The target was a STAS/SEC14 domain-containing protein from Desulfobacterales.

Target sequence: MRTQQMLPKDMLYFINQWCSKEIELFVDQVLLIRAQKKSPGFSYQETDLLQRINEGIPFDLQQKYNKLISKRENSTLTEKEYDDLLSLIDKIEKMDAQRIAYLSQLAKIRKTTLPQIMLDLGIKEPEIL

Starting binder sequence: MLAELLKLYVKKKIAKREFLKSKSGNSESFRQYLEIRRENRRSLIAAADSTDDPETIEDIFELLSEAQ

Modelled complex:
Amino acid sequence: MRTQQMLPKDMLYFINQWCSKEIELFVDQVLLIRAQKKSPGFSYQETDLLQRINEGIPFDLQQKYNKLISKRENSTLTEKEYDDLLSLIDKIEKMDAQRIAYLSQLAKIRKTTLPQIMLDLGIKEPEIL
Amino acid sequence: MLAELLKLYVKKKIAKREFLKSKSGNSESFRQYLEIRRENRRSLIAAADSTDDPETIEDIFELLSEAQ
């Protein structure tokens, strides 16, 4: 059986039937809930950030990058491989920027610094520049 | 602080453009781009750590993520 979503006006109808004391207690609870919602839900948010940070740069992308760079240095890069390298550089730059943004948010939540959170998580400077 | 970061961003864009012009075999222009990219990333991370101003932090991440 699916419960129907209760709208605020439906709640006011029921609350209006309460005695004055019950209404005052309910108001106190609503004010508490409002105060809790103004505080960030750090454990929920922190778990999401950790998952996104741990995705990192996939190993297969790093291997493709290193291979293409080696071919460029040896002047054996084909025109298609040149386009592949440019696309890969752009993708890696976007992934790195997003990861650093997540790390910065996590550092704020844990009231620490970006370098400290990277050290805590074992995150080194990426081998892909 | 933002002025110095913008200088690094422009330097990265110029180096990327020079790399793209060379198309093939020019490892010096690519090496220069990679080094400037690394320098830019390190400077932006340090800047993001040194401030609590939300607007400045947002500007820094925009510069870091700008790929175009």

None of these binders was made or assayed, and every structure and binding effect described here is a computed prediction.

The first mutant combined K23L, in a binder loop, with I45E, in helix 2. The starting binder had no reliable pose on the target, so neither old residue had known partners. Predicted affinity was lower. The mutant also lacked a dependable pose, leaving no contacts to explain the decline, and the starting binder remained the parent sequence, the best design so far, on which the next mutant was built.

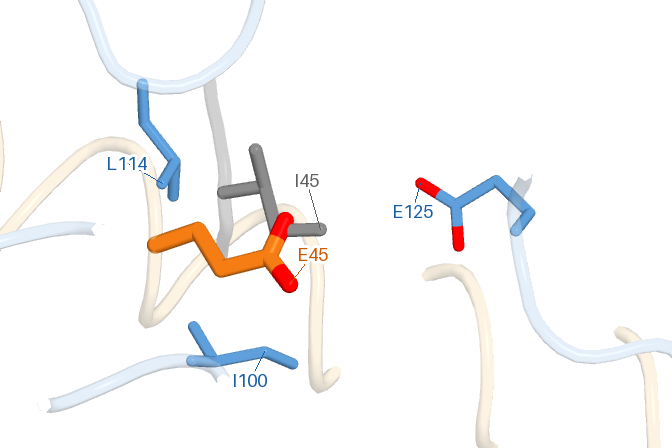
I45E is shown with target Ile100, Leu114 and Glu125, with the old side chain in gray, the new one in orange and target residues in blue. Here and below, any dashes link polar atoms that lie close in one sampled model; the text follows the consensus of the predictions, so the two can differ.

Y33N and D49T replaced an aromatic ring and an acid in helix 2 with small, neutral polar groups. Neither original residue had an established contact. The pair was predicted to diminish binding, for reasons that the still uncertain pose could not reveal.

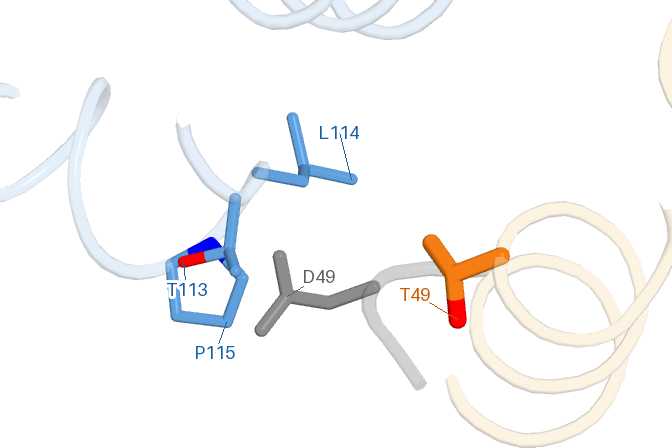
D49T is shown with target Thr113, Leu114 and Pro115.

R37I and R42E removed two arginines from helix 2, their partners likewise unknown. The predicted effect was negative. The binder had become considerably more acidic, but without a credible complex this could not be tied to any part of the target.

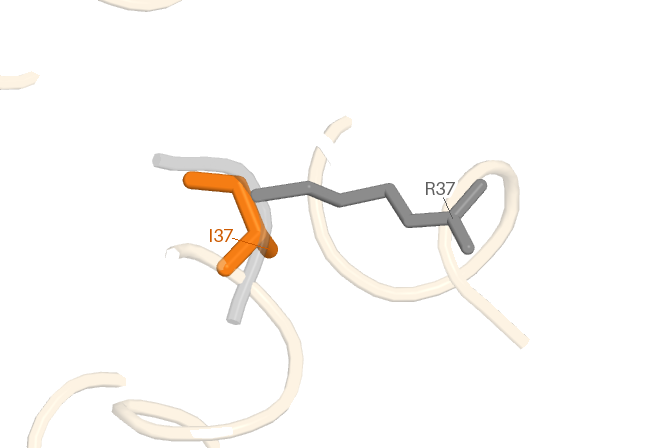
R37I is shown with the old binder superimposed on the new pose and no target residue near enough to draw.

L34I and I45T in helix 2 were joined by D52A in the following loop, all at positions with no assigned contacts. Predicted affinity fell. Again no clear binding mode emerged, and the parent sequence was kept.

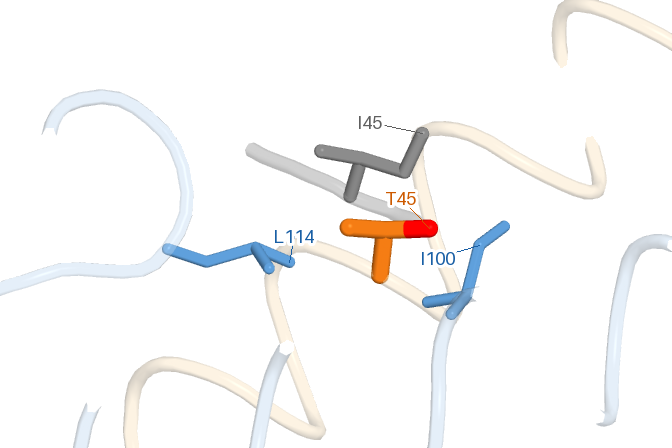
I45T is shown with target Ile100 and Leu114.

The next mutant changed each helix of the unplaced binder: K16R in helix 1, F30W in helix 2 and E58Q in helix 3. It was predicted to boost binding and became the parent sequence. A well-defined complex now appeared. Binder Arg16 lay against target Leu86 and formed a salt bridge with Asp90, while binder Trp30 packed against target Ile69, Arg72 and Ile89. Gln58 made no lasting contact. The broad indole probably covered the nonpolar patch better than phenylalanine, and the guanidinium group suited the nearby carboxylate, although the separate contributions were not resolved.

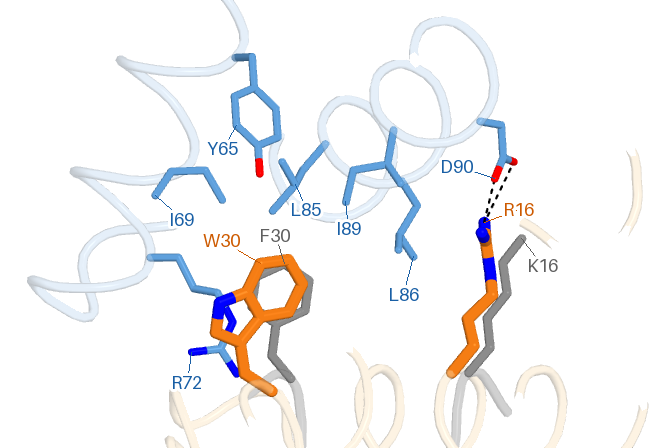
F30W and K16R are shown with target Tyr65, Ile69, Arg72, Leu85, Leu86, Ile89 and Asp90.

K23L was then combined with A48H in helix 2 and Q68M at the C-terminus. Binder Lys23 had formed a salt bridge with target Glu79 and engaged Tyr82 through packing and a backbone hydrogen bond. Binder Ala48 had only grazed target Lys108, and Gln68 had no consistent partner. The predicted effect was negative, and the pose became uncertain. Leucine could not preserve the ion pair, which offered one plausible cause.

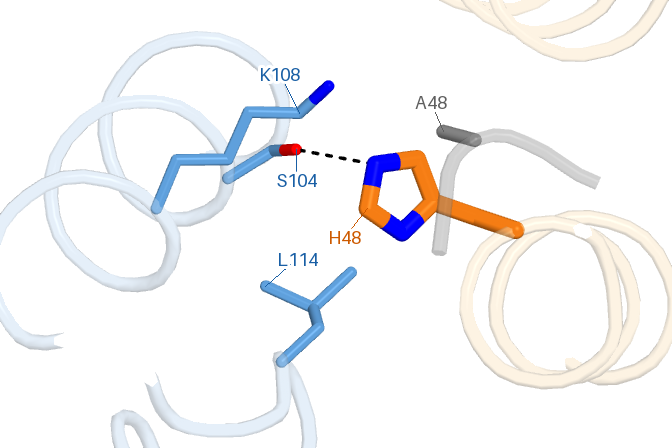
A48H is shown with target Ser104, Lys108 and Leu114.

R37H and D49T altered two contact points on helix 2. Binder Arg37 had packed against target Glu93 and paired with its charge. Binder Asp49 had rested on target Thr113 and Leu114, hydrogen bonding to the backbone of the latter. Predicted affinity was much lower, with no reliable pose. Histidine, shorter than arginine and mostly neutral, was probably a poor partner for Glu93, though the threonine may also have contributed.

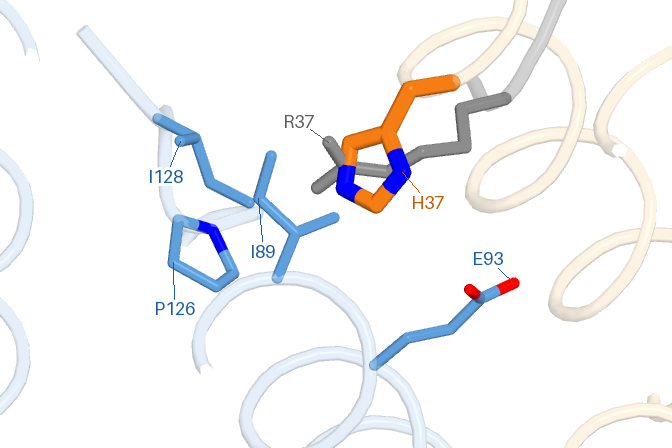
R37H is shown with target Ile89, Glu93, Pro126 and Ile128.

K23E reversed the binder charge facing target Glu79, and R41G removed a helix 2 side chain that had formed a salt bridge with target Asp96 and lain across Ile100 and Pro126. Together they were predicted to diminish binding sharply. The defined pose was lost. Likely causes included repulsion from Glu79, the missing arginine contacts and the tendency of glycine to destabilize a helix.

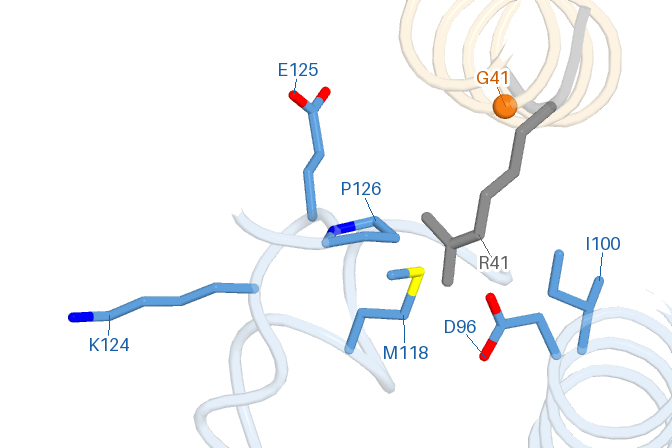
R41G is shown with target Asp96, Ile100, Met118, Lys124, Glu125 and Pro126.

In the mutant carrying R37E and R42Y, the outgoing arginines had formed salt bridges with target Glu93 and Glu125, respectively. The predicted effect was strongly negative, and the binder could no longer be placed with confidence. Neither replacement could pair with an acid, and binder Glu37 would presumably have repelled target Glu93.

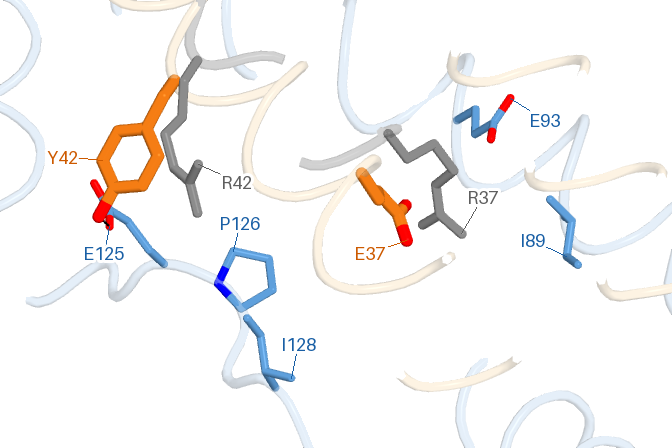
R37E and R42Y are shown with target Ile89, Glu93, Glu125, Pro126 and Ile128.

R16P came with S29D in helix 2 and Q68H. Binder Arg16 had engaged target Leu86 and Asp90, Ser29 had brushed target Arg72, and Gln68 had no persistent contact. Predicted affinity was lower, and the pose was indeterminate. Proline seemed the likeliest liability, since it gave up the salt bridge and lacked the amide hydrogen needed within a helix.

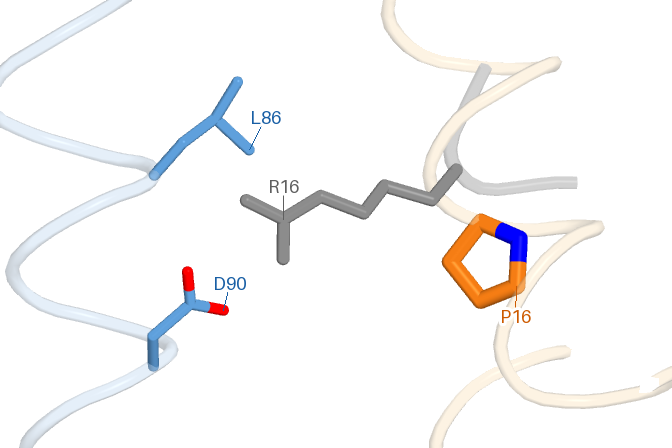
R16P is shown with target Leu86 and Asp90, with the mutant superimposed on the earlier design's pose.

L34Y, R41Q and L64K were introduced together. Binder Leu34 had lightly touched target Ile128 and Leu129, Arg41 had engaged target Asp96, Ile100 and Pro126, and Leu64 in helix 3 had packed against target Ala97 and Ile100. This combination was predicted to diminish binding and gave no trustworthy pose. It took a charge away from an acidic partner and put one beside a nonpolar surface, either of which could have been costly.

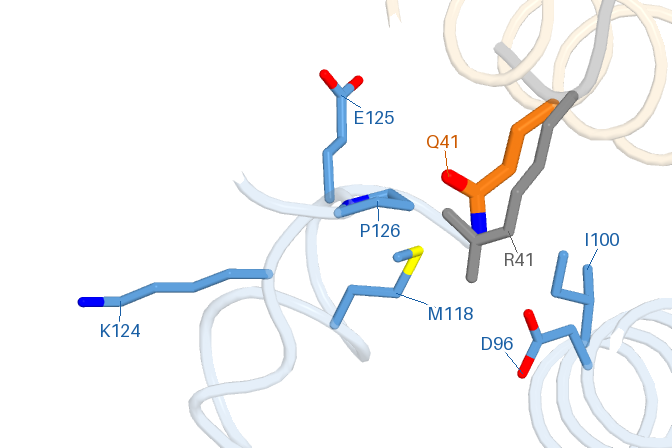
R41Q is shown with target Asp96, Ile100, Met118, Lys124, Glu125 and Pro126.

R42M, D49P and Q68L replaced three polar residues with nonpolar ones. Binder Arg42 had paired with target Glu125, Asp49 had contacted target Thr113 and Leu114, and Gln68 had no stable partner. Predicted affinity dropped steeply. No dependable complex remained, perhaps because the salt bridge was gone and proline distorted the end of helix 2.

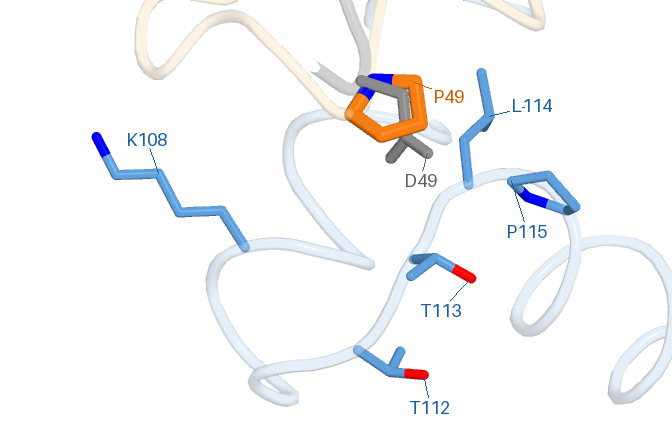
D49P is shown with target Lys108, Thr112, Thr113, Leu114 and Pro115.

L20F enlarged a helix 1 residue that had packed against target Leu86. It was accompanied by R37S, at the partner of target Glu93, and D49E, which lengthened the acid beside target Thr113 and Leu114. The predicted effect was negative, with an unresolved pose. Serine could supply neither the reach nor the charge of arginine, though crowding by the two larger residues was also possible.

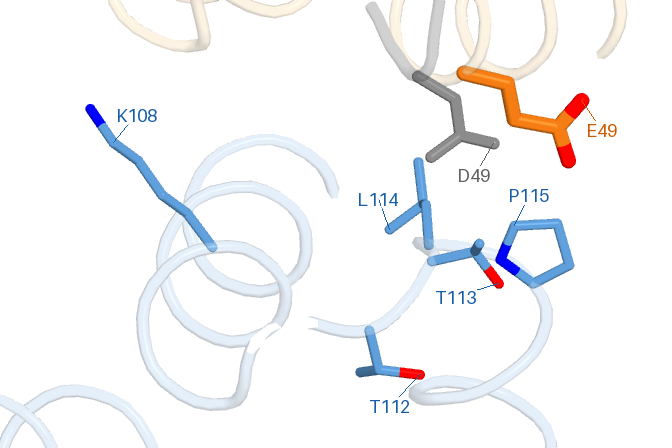
D49E is shown with target Lys108, Thr112, Thr113, Leu114 and Pro115.

I45K and D49T changed neighboring turns of helix 2. Binder Ile45 had packed against target Ile100 and Leu114, next to the hydrogen bond from Asp49 to the Leu114 backbone. The mutant was predicted to diminish binding greatly and had no secure pose. Burying a charge against these aliphatic residues was probably unfavorable, but D49T had appeared only in mutants that fared worse and could have shared the blame.

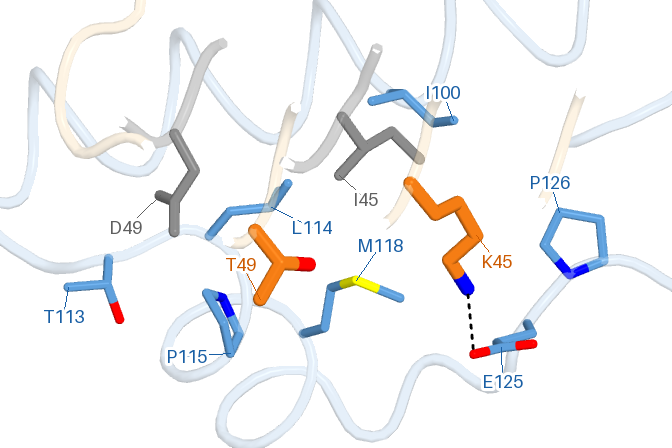
I45K and D49T are shown with target Ile100, Thr113, Leu114, Pro115, Met118, Glu125 and Pro126.

A48L and D49S addressed the same region, where binder Ala48 had skimmed target Lys108 and Asp49 had engaged target Thr113 and Leu114. Predicted affinity was much higher, and this mutant became the parent sequence. Binder Leu48 now packed against target Leu114, and Ser49 against Pro115. Elsewhere, binder Phe19 reached target Leu85, and binder Arg38 hydrogen bonded to the backbone of target Leu129. Binder Arg41 lost its packing on target Ile100, while binder Thr51 and Asp52 lost their polar links to target Lys108. Added hydrophobic contact, with a compact neighbor leaving room for it, may have outweighed these losses, although neither mutation was examined alone.

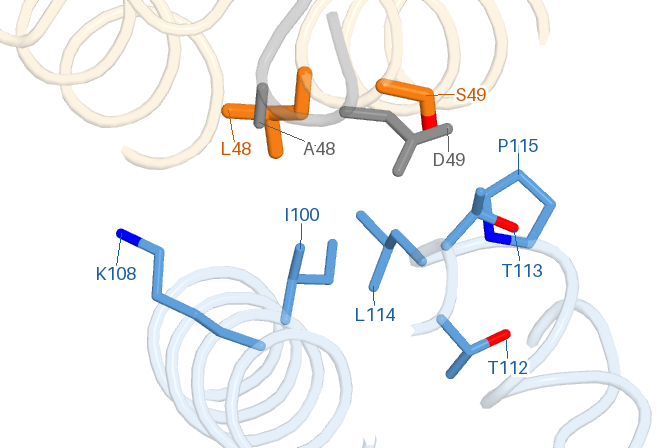
D49S and A48L are shown with target Ile100, Lys108, Thr112, Thr113, Leu114 and Pro115.

K23Q was paired with Y33R. Binder Lys23 had retained its salt bridge with target Glu79 and its packing on Tyr82, while binder Tyr33 had made glancing contact with target Leu86 and Ile89. The predicted effect was strongly negative, and the pose lost definition. Like leucine and glutamate before it, glutamine offered Glu79 no positive charge. Arginine at position 33 may also have been ill suited to its nonpolar neighbors.

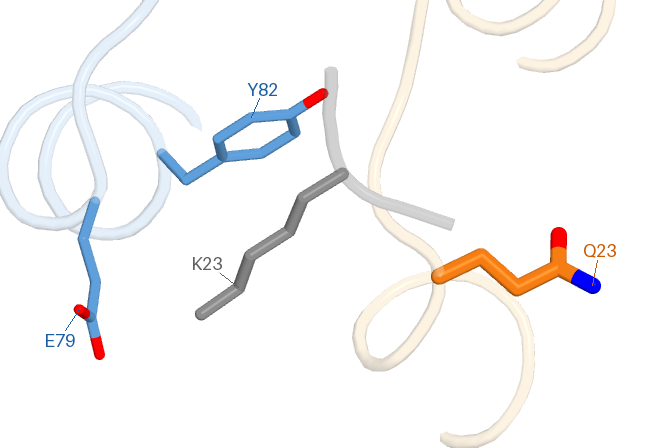
K23Q is shown with target Glu79 and Tyr82, with the mutant superimposed on the earlier design's pose.

G25K and L34Q changed two peripheral positions. Binder Gly25, in the loop between helices 1 and 2, had lightly contacted target Arg72, Ser75 and Tyr82, and binder Leu34 had grazed target Leu129. The pair was predicted to boost binding and was retained. Lys25 made no steady contact, and Gln34 still only brushed Leu129. Binder Lys23, Trp30 and Tyr33 gained packing against target Glu79, Leu85 and Ile89, respectively. Binder Phe19 withdrew from target Leu85, and binder Arg38 lost its hydrogen bonds to the target backbone at Glu127 and Leu129. The new side chains' own contacts did not explain the gain, which may have reflected a small resettling of the binder.

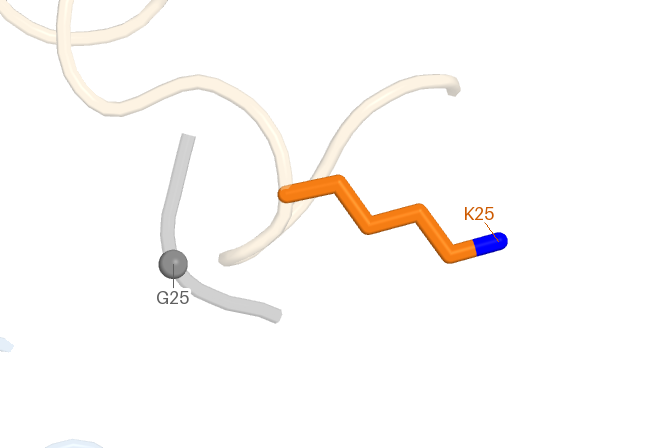
G25K is shown with the old binder superimposed on the new pose and no target residue near enough to draw.

This mutant was the best design overall. It carried K16R, G25K, F30W, L34Q, A48L, D49S and E58Q, and had a confidently modelled interface and a predicted affinity far above that of the starting binder.

Final binder sequence: MLAELLKLYVKKKIARREFLKSKSKNSESWRQYQEIRRENRRSLIAALSSTDDPETIQDIFELLSEAQ

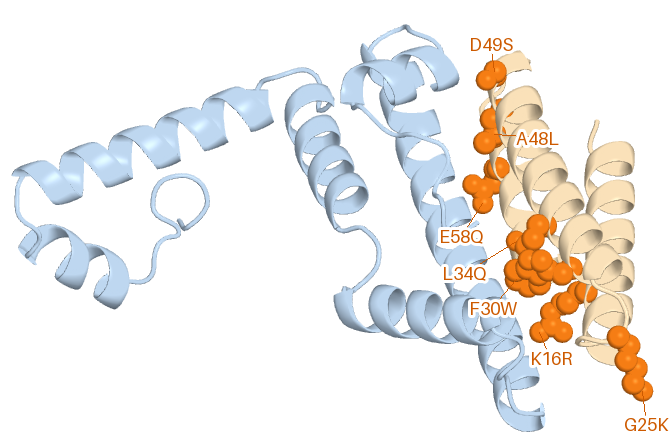
The whole final complex is shown with the target in pale blue, the binder in pale orange and side chains that differ from the start as orange spheres.

The predictions favored a binder that covered two nonpolar patches on the target's helices. At the first, formed by target Ile69, Tyr82, Leu85, Leu86 and Ile89, the final binder used large aromatic or aliphatic side chains: Phe19, Leu20, Trp30 and Tyr33. At the second, around target Ile100, Leu114 and Met118, it used the aliphatic Leu44, Ile45 and Leu48, with a small Ser49 against target Pro115 and Phe61 against target Ala101.

Long, positively charged side chains were favored opposite the target's acids. Binder Lys23 paired with target Glu79, Arg16 with Asp90, Lys12 and Arg37 with Glu93, and Arg41 with Asp96. The charges were reversed at one edge, where binder Asp52 met target Lys108 in the final model.

The predictions disfavored mutants that removed or reversed the positive charge at binder positions 16, 23, 37, 41 or 42, put a polar or charged residue at position 45, or introduced proline or glycine into a helix. Because every mutant carried several mutations, these preferences remained inferences, best supported at positions 23 and 37, where varied replacements consistently accompanied lower predicted affinity.